# Designing a minibinder against an archaeal sirohydrochlorin cobaltochelatase

The target is sirohydrochlorin cobaltochelatase from Archaea, possibly one domain of the full protein.

Target sequence: MEDVVALLIYHGSTLDFQKENARKMTEALKKRNMFADVYYSFMNVNKPSIREALREIARKGHRKVVAIPVFLSEGAHTVHDIPKELGVQGREKEEIVDVDGIKLKVIYASTIGFDERIADILIERGREAVNKAENAKNRKEE

Starting design, a 75-residue minibinder: MTLLQRLEQIFAALDEISEAYLAVLQRLERELKASGGKNSGELKRKIKAVKKAMDKVFDMSKPNGDAMAAILDAQ

A model of the two together, with the target as the first chain:
Amino acid sequence: MEDVVALLIYHGSTLDFQKENARKMTEALKKRNMFADVYYSFMNVNKPSIREALREIARKGHRKVVAIPVFLSEGAHTVHDIPKELGVQGREKEEIVDVDGIKLKVIYASTIGFDERIADILIERGREAVNKAENAKNRKEE
Amino acid sequence: MTLLQRLEQIFAALDEISEAYLAVLQRLERELKASGGKNSGELKRKIKAVKKAMDKVFDMSKPNGDAMAAILDAQ
Repeated sequence: MEDVVALLIYHGSTLDFQKENARKMTEALKKRNMFADVYYSFMNVNKPSIREALREIARKGHRKVVAIPVFLSEGAHTVHDIPKELGVQGREKEEIVDVDGIKLKVIYASTIGFDERIADILIERGREAVNKAENAKNRKEE
Repeated sequence: MTLLQRLEQIFAALDEISEAYLAVLQRLERELKASGGKNSGELKRKIKAVKKAMDKVFDMSKPNGDAMAAILDAQ
């Protein structure tokens, strides 16, 4: 996908956690060299917005974008609001979007949904929490 | 309650309204599909109205998000 830019789309939050995740995830994807470049954006609250990110992508000379919603499941935002902000009508198909007079090819991806790799992460987090709780109990009993 | 906490309440309430509208939209779209497209004008008008309502809810949420961001930047 050497001519395709990835655009990560987050919900946005008043807390710093989503901004931190967006920066880390963007750098992680860049290191994998799967896309021409990687950008992040937020549907609300944080900057850049989806439209601001599309403008920057176009300004940098890119013309093909895959927009990836960083959401675990579908909801009103991923079904309605994000496609509208992108200017697309559907998913997993190439659509032409006008960004300040520049034509971009935009493909809107699916949410994370179910994935075995997510199941592995949940197991790891659960085991870590149990281990830490067991260690704290052992210290208290000493 | 702080001003930020009140804006967060409004933000959360708008999200809930959006999810409720999505449920209505999905029901109407299933009905339209089941009709086979025949005599579907009333259903299409309802779908358009719900989509417009969802647009308005999202449009309201953006200034709310901007206000929350501005309060955080001032702190």

Everything here is in silico: the structures are modelled, and the outcomes are predictions of binding drawn from a model's interface score, not measurements.

1. The first design makes two substitutions in the binder's helix 2, Asp55 to Glu and Phe58 to Leu. It underperforms the starting design in silico, so the start remains the incumbent. Asp55 hydrogen-bonds to the target's His80 and forms a salt bridge with Lys84; Glu55 keeps the salt bridge but loses the hydrogen bond. Phe58 packs against the target's Met43, Asp81 and Glu85, while Leu58 gives up Met43 and gains Lys84. Leucine's smaller, non-aromatic side chain may fill this spot less well, but the two changes come together and their shares can't be separated.

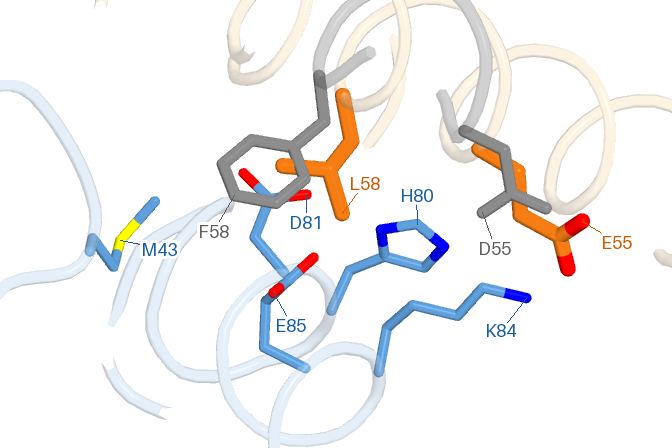
Asp55 to Glu and Phe58 to Leu, with the old side chains in gray, the new ones in orange and the target's Met43, His80, Asp81, Lys84 and Glu85 in blue. Here and below, any dashes link polar atoms that lie close in one sampled model; the description keeps to bonds found in a majority of the models.

2. The next design changes Leu22 to Phe in helix 1 and Phe58 to Trp in helix 2. It outperforms the incumbent in silico and takes its place. Phe22 packs on the same target residues as Leu22 did: Gly75, Ala76 and Val79. Trp58 reaches further than Phe58, adding Asn44 and Lys84 to Met43, Asp81 and Glu85, and it also hydrogen-bonds to Glu85. A larger aromatic side chain that can also hydrogen-bond plausibly suits this mixed greasy and charged surface, though Phe22 may contribute too.

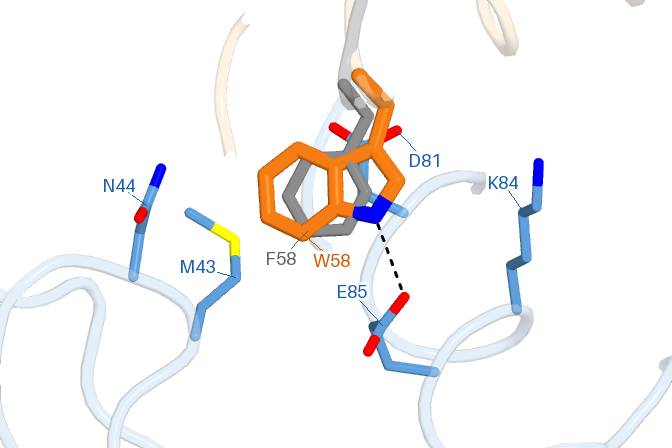
Phe58 to Trp, near the target's Met43, Asn44, Asp81, Lys84 and Glu85.

3. Here a single substitution, Asp15 to Asn, falls in helix 1. The predicted effect is neutral, and the incumbent stays. Asp15 hydrogen-bonds to the target's His77, and Asn15 does the same. The swap removes a negative charge but keeps a polar side chain of similar size, which suggests that the charge itself matters little here.

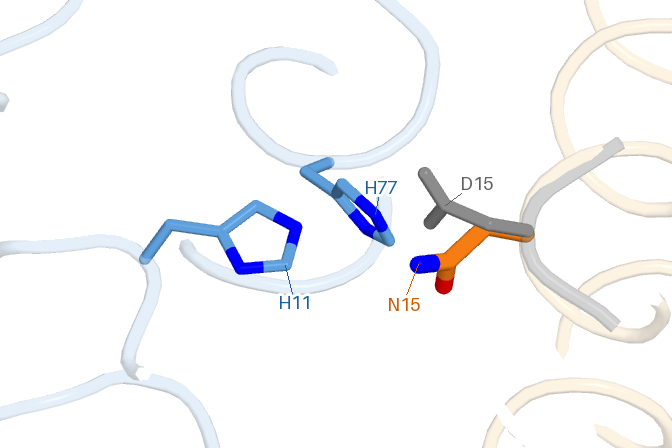
Asp15 to Asn, near the target's His11 and His77.

4. This design pairs Met54 to Ala with Gly65 to Leu, both in helix 2. It is computed to be strongly unfavorable and is dropped. Met54 packs on the target's Ala76 and His80, whereas Gly65 only grazes Asn44 and Val45. After the change, the model places neither new side chain with confidence. Alanine is too short to replace much of methionine's greasy surface, which may account for part of the loss; the added bulk of Leu65 could account for some as well.

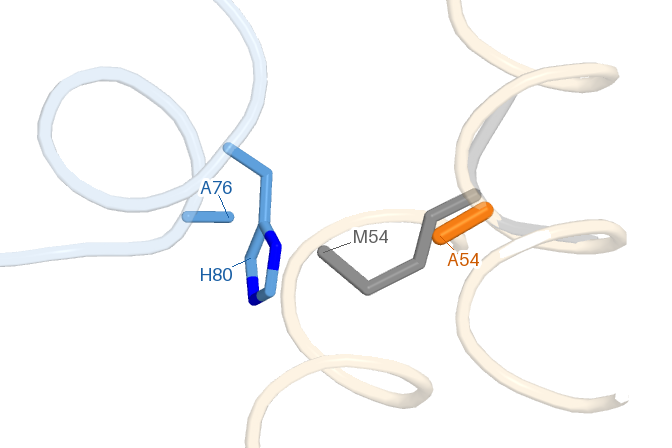
Met54 to Ala, near the target's Ala76 and His80.

5. Two acidic residues become aromatic in the next design: Glu8 to Phe in helix 1 and Asp59 to Tyr in helix 2. It is expected to be a weaker binder than the incumbent, which is kept. Glu8 hydrogen-bonds to the target's Thr14 and packs against it; Phe8 has no lasting contact with the target. Tyr59 does pack on Lys84, which Asp59 only brushes. Phenylalanine cannot make a side-chain hydrogen bond to Thr14, a likely cost that the new tyrosine contact does not offset.

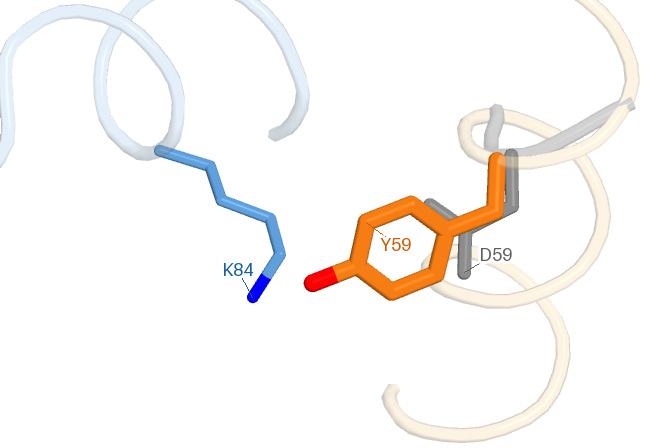
Asp59 to Tyr, near the target's Lys84.

6. Glu19 to Ala in helix 1 is combined with Asp66 to Asn in helix 2. The predicted effect is negative, and the incumbent stands. The side chain of Glu19 hydrogen-bonds to the backbone of the target's Ala76 and packs on that residue; Ala19 does neither. Asp66 forms a salt bridge with the target's Lys47, which Asn66 replaces with a hydrogen bond. Both changes remove a negative charge and weaken a polar contact, so either or both could be responsible.

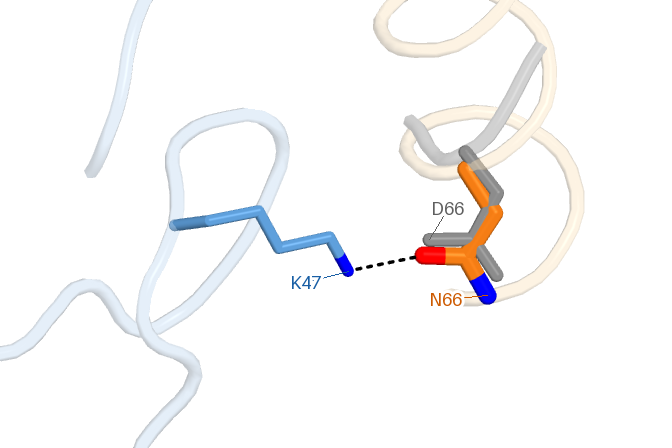
Asp66 to Asn, near the target's Lys47.

7. Next come two helix 1 substitutions, Asp15 to Glu and Phe22 to Lys. The design underperforms the incumbent by a wide margin in silico and is not carried forward. Glu15 looks well placed: it hydrogen-bonds to the target's His11 and His77, where Asp15 reaches only His77. Lys22 still packs on Gly75 and Ala76 but loses Val79. Putting a charged side chain on a largely nonpolar patch is the likelier problem, though the pairing leaves that unproven.

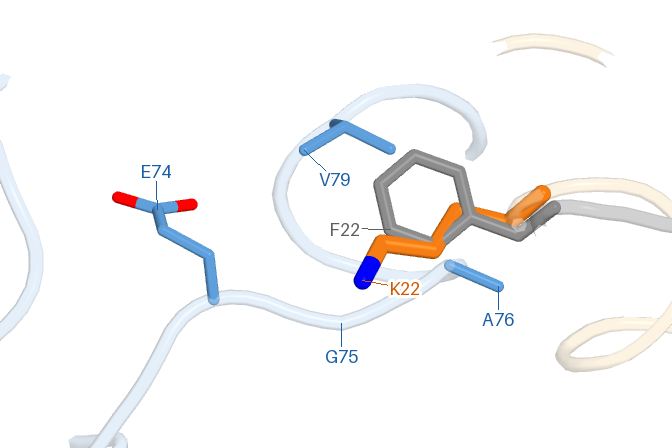
Phe22 to Lys, near the target's Glu74, Gly75, Ala76 and Val79.

8. This design changes Phe22 to Tyr in helix 1 and Met54 to Ala in helix 2. It is computed to be far less favorable than the incumbent, which remains in place. Phe22 packs on the target's Gly75, Ala76 and Val79, and Met54 on Ala76 and His80. The model settles on no reliable position for either replacement. Losing methionine's greasy bulk is again a reasonable suspect, while the effect of tyrosine's added hydroxyl cannot be judged from this pair.

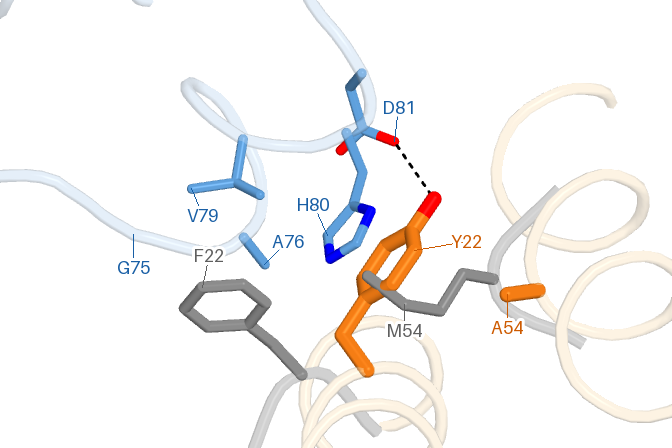
Phe22 to Tyr and Met54 to Ala, near the target's Gly75, Ala76, Val79, His80 and Asp81.

9. A lone substitution, Leu4 to Asn, sits near the start of helix 1. It is expected to be a much weaker binder, and the incumbent is unchanged. The contacts do not explain this. Leu4 makes only slight contact with the target's Thr14, and Asn4 actually packs against it. The side-chain hydrogen bond from Ser61 to the target's Asn44 disappears, but that seems a small change beside so large a drop. What is clear is that a polar residue is poorly tolerated here in the prediction.

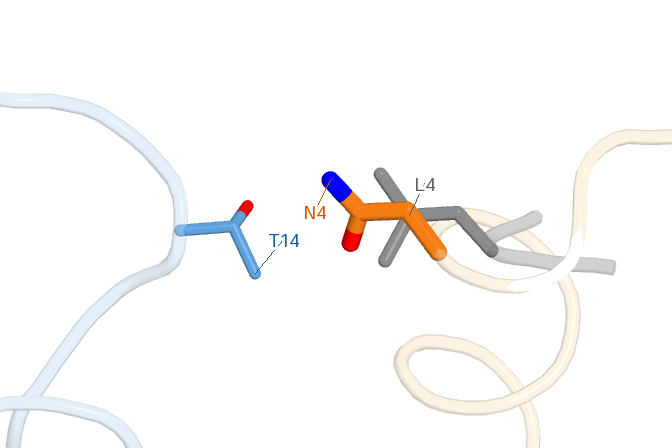
Leu4 to Asn, near the target's Thr14.

10. Two helix 1 residues shrink in the next design: Phe11 to Gly and Ser18 to Ala. It is computed to be favorable and becomes the new incumbent. That is surprising from the contacts alone, since Phe11 packs on the target's His11, Asn44 and Val45 and Gly11 touches nothing steadily. Ser18 and Ala18 both make only marginal contact. Ser61 loses its side-chain hydrogen bond to Asn44 as well. The contacts offer no reason for the gain, nor do they show which substitution brings it.

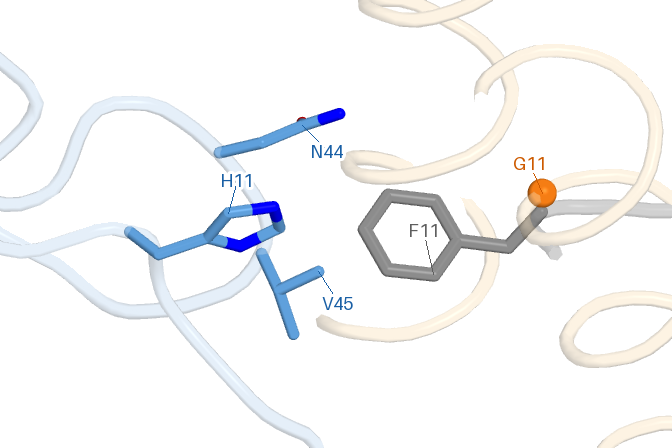
Phe11 to Gly, near the target's His11, Asn44 and Val45.

11. Phe22 to Leu in helix 1 is joined by Trp58 to Ser in helix 2. The design underperforms in silico by a large margin, and the incumbent holds. Leu22 packs on the same three target residues as Phe22. Trp58, by contrast, gives up its packing on Met43, Asn44, Asp81 and Glu85 and its hydrogen bond to Glu85, leaving Ser58 with one hydrogen bond to Asp81. The loss of a large aromatic surface is the more likely cause, though position 22 changes too.

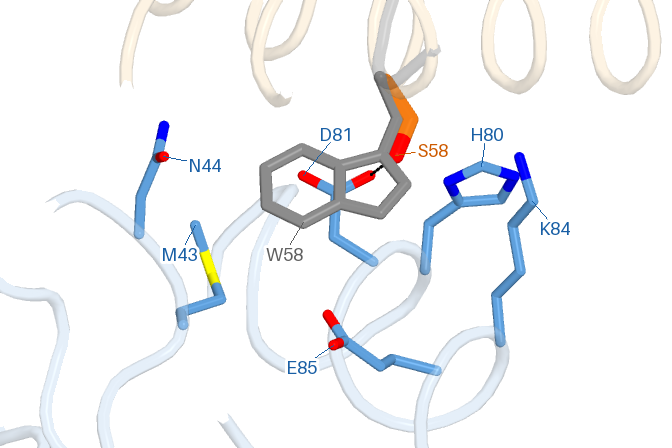
Trp58 to Ser, near the target's Met43, Asn44, His80, Asp81, Lys84 and Glu85.

12. Neighboring helix 2 residues change together here, Trp58 to Leu and Asp59 to Tyr. The predicted effect is strongly negative, so the incumbent is retained. Trp58 has the broad contacts just described, and Asp59 now forms a salt bridge with the target's Lys84. Neither Leu58 nor Tyr59 is modelled in a dependable position. The design gives up both an aromatic side chain and a negative charge facing a lysine, and the two losses cannot be told apart.

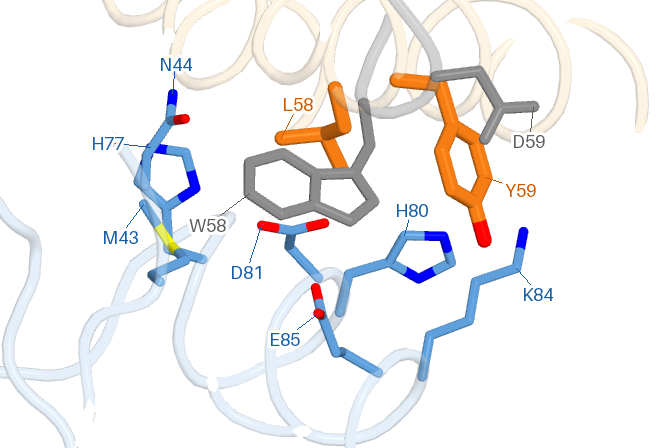
Trp58 to Leu and Asp59 to Tyr, near the target's Met43, Asn44, His77, His80, Asp81, Lys84 and Glu85.

13. Two more helix 2 acids are replaced, Asp55 to Asn and Asp66 to Trp. The design is computed to be unfavorable, and the incumbent stays. Asn55 keeps the hydrogen bond to the target's His80 but loses the salt bridge with Lys84. Trp66 loses the salt bridge with Lys47 and only skims Asn44. With two target lysines deprived of acidic partners, lost charge pairing is a sensible explanation.

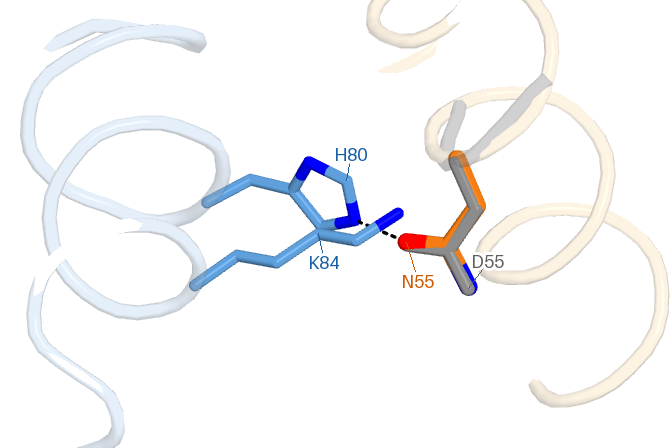
Asp55 to Asn, near the target's His80 and Lys84.

14. Asp15 to Asn returns, now with Ile71 to Val near the end of helix 2. This design is expected to be a weaker binder than the incumbent, which is kept. Asn15 preserves the hydrogen bond to the target's His77, and position 71 has no steady target contact before or after. Asp15 to Asn alone was neutral in an earlier background, so suspicion falls on Val71, but the contacts do not show why.

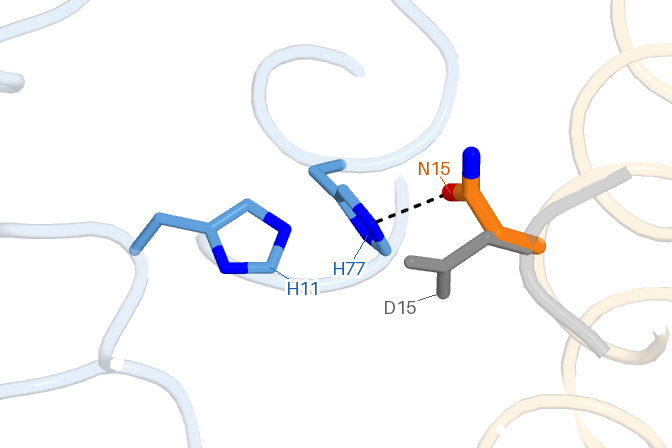
Asp15 to Asn, near the target's His11 and His77.

15. Glu19 to Ala in helix 1 is tried with Ala69 to Leu in helix 2. The pair underperforms the incumbent in silico and goes no further. Ala19 loses the hydrogen bond to the backbone of the target's Ala76 and keeps only a faint touch. Leu69 gains packing on Lys47, where Ala69 just grazes Val45. The extra greasy contact evidently does not make up for the rest, and the lost polar contact at position 19 is a plausible cost.

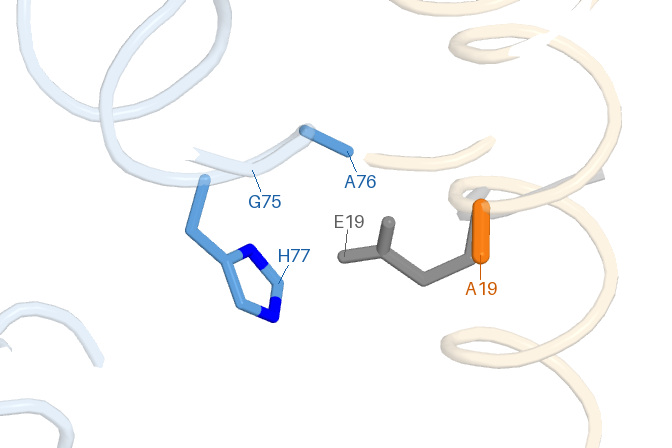
Glu19 to Ala, near the target's Gly75, Ala76 and His77.

16. The single substitution Lys52 to Arg lies near the start of helix 2. Its computed effect is negligible, and the incumbent is unchanged. Neither side chain makes steady contact with the target, and both are positively charged, so a flat result is unsurprising.

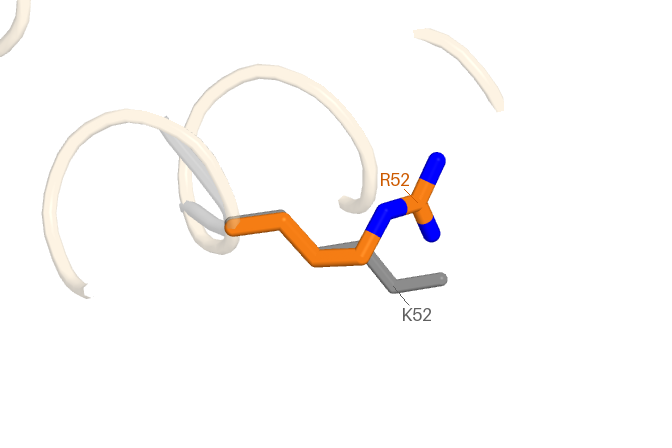
Lys52 to Arg, with no target residue close enough to be drawn.

17. Helix 1 takes two substitutions, Glu19 to Arg and Phe22 to Gly. The design is computed to be much less favorable, leaving the incumbent in place. Arg19 loses the hydrogen bond to the backbone of the target's Ala76 and hardly meets that residue. Gly22 drops Phe22's packing on Gly75 and Val79, keeping a slight touch on Ala76. Removing the whole aromatic side chain probably hurts, but the reversed charge at position 19 may add to it.

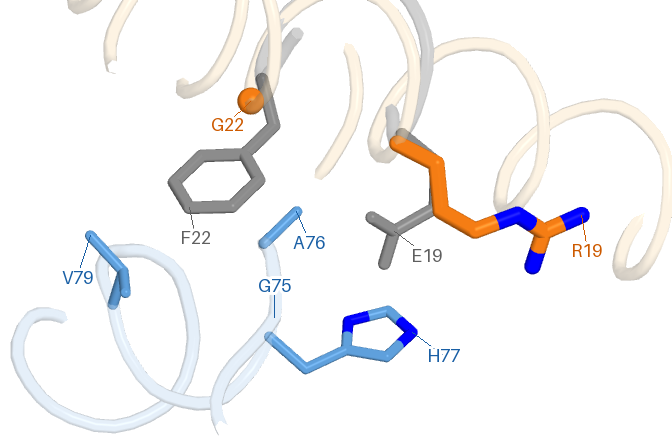
Glu19 to Arg and Phe22 to Gly, near the target's Gly75, Ala76, His77 and Val79.

18. One substitution, Ala67 to Lys, is made in helix 2. It outperforms the incumbent in silico and replaces it. Neither Ala67 nor Lys67 has a steady target contact. Elsewhere, Trp58 now also packs on the target's Lys84 and Ala69 on Lys47, while Met68 loses Thr14. These shifts are small, and the contacts do not really explain the gain.

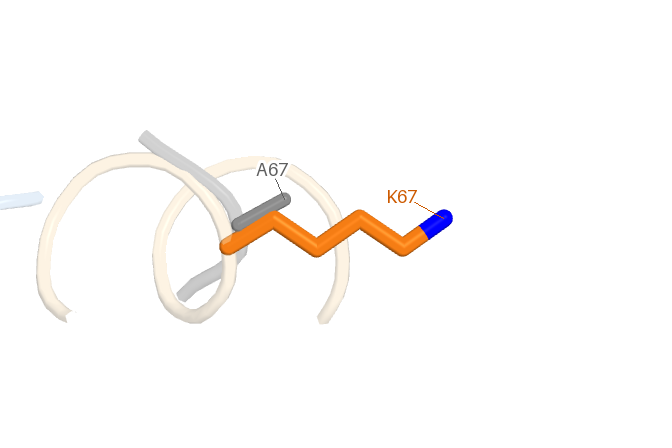
Ala67 to Lys, with no target residue close enough to be drawn.

19. This design combines Gly11 to Asp with Asp15 to Asn, both in helix 1. It is predicted to perform about as well as the incumbent, which is retained. Asp11 only skirts the target's Asn44, where Gly11 has no steady contact. Asn15 loses the hydrogen bond to His77 this time and keeps weak contact with His11 and His77. The contact at position 15 therefore appears to carry little weight in the prediction.

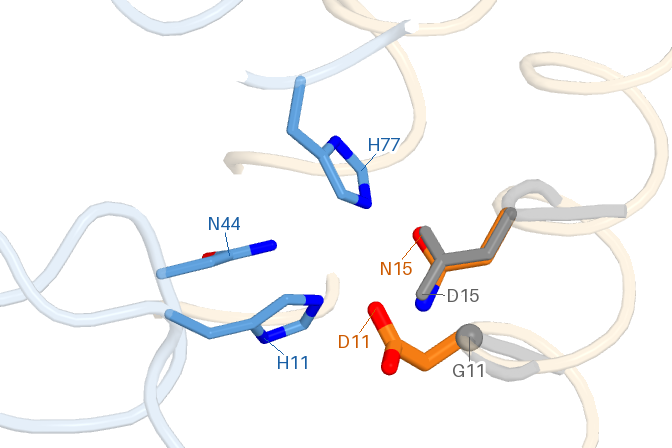
Gly11 to Asp and Asp15 to Asn, near the target's His11, Asn44 and His77.

The overall best is the design that gained Lys67. It differs from the start by Phe11 to Gly, Ser18 to Ala, Leu22 to Phe, Phe58 to Trp and Ala67 to Lys, and it is computed to be far more favorable than the start.

Final design: MTLLQRLEQIGAALDEIAEAYFAVLQRLERELKASGGKNSGELKRKIKAVKKAMDKVWDMSKPNGDKMAAILDAQ

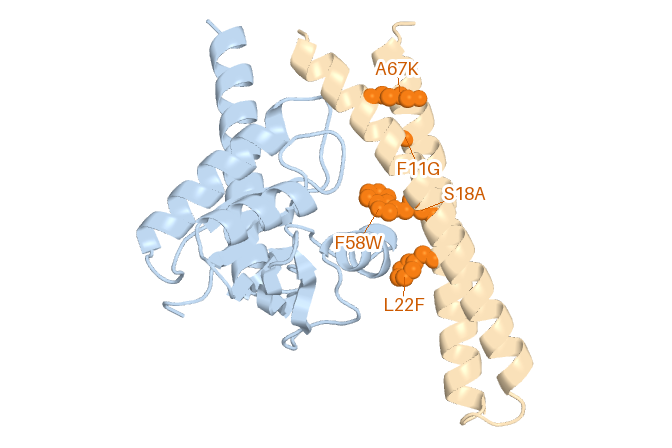
The whole final complex, with the target in pale blue, the binder in pale orange and the side chains that differ from the start as orange spheres.

## What this target wants from a binder

The predictions favor a large aromatic side chain at position 58, facing the target's Met43, Asn44, Asp81, Lys84 and Glu85. Trp is in the best design, and every design with Leu or Ser there does worse, though always alongside another change. Position 22 favors a greasy side chain against Gly75, Ala76 and Val79; designs with Lys, Tyr or Gly there fall far behind, again in combinations. Met54 appears to belong to the same greasy contact, since both designs that cut it to Ala drop sharply.

Around this core, the predictions favor acids. Asp55 and Asp59 pair with the target's Lys84, and Asp66 with Lys47. Glu19 holds the backbone of Ala76, and Glu8 meets Thr14. Replacing any of these accompanies a weaker prediction, but never in isolation. Position 15 is more forgiving, as Asn alone is neutral.

Contacts are not the whole story. Leu4 barely meets the target, yet changing it to Asn is costly, while Lys67 helps without touching the target steadily and a design that gives up Phe11's packing improves. The safest course the predictions support is to keep the aromatic and greasy core, keep acids opposite the target's lysines, and avoid polar or shrunken side chains at positions 22, 54 and 58.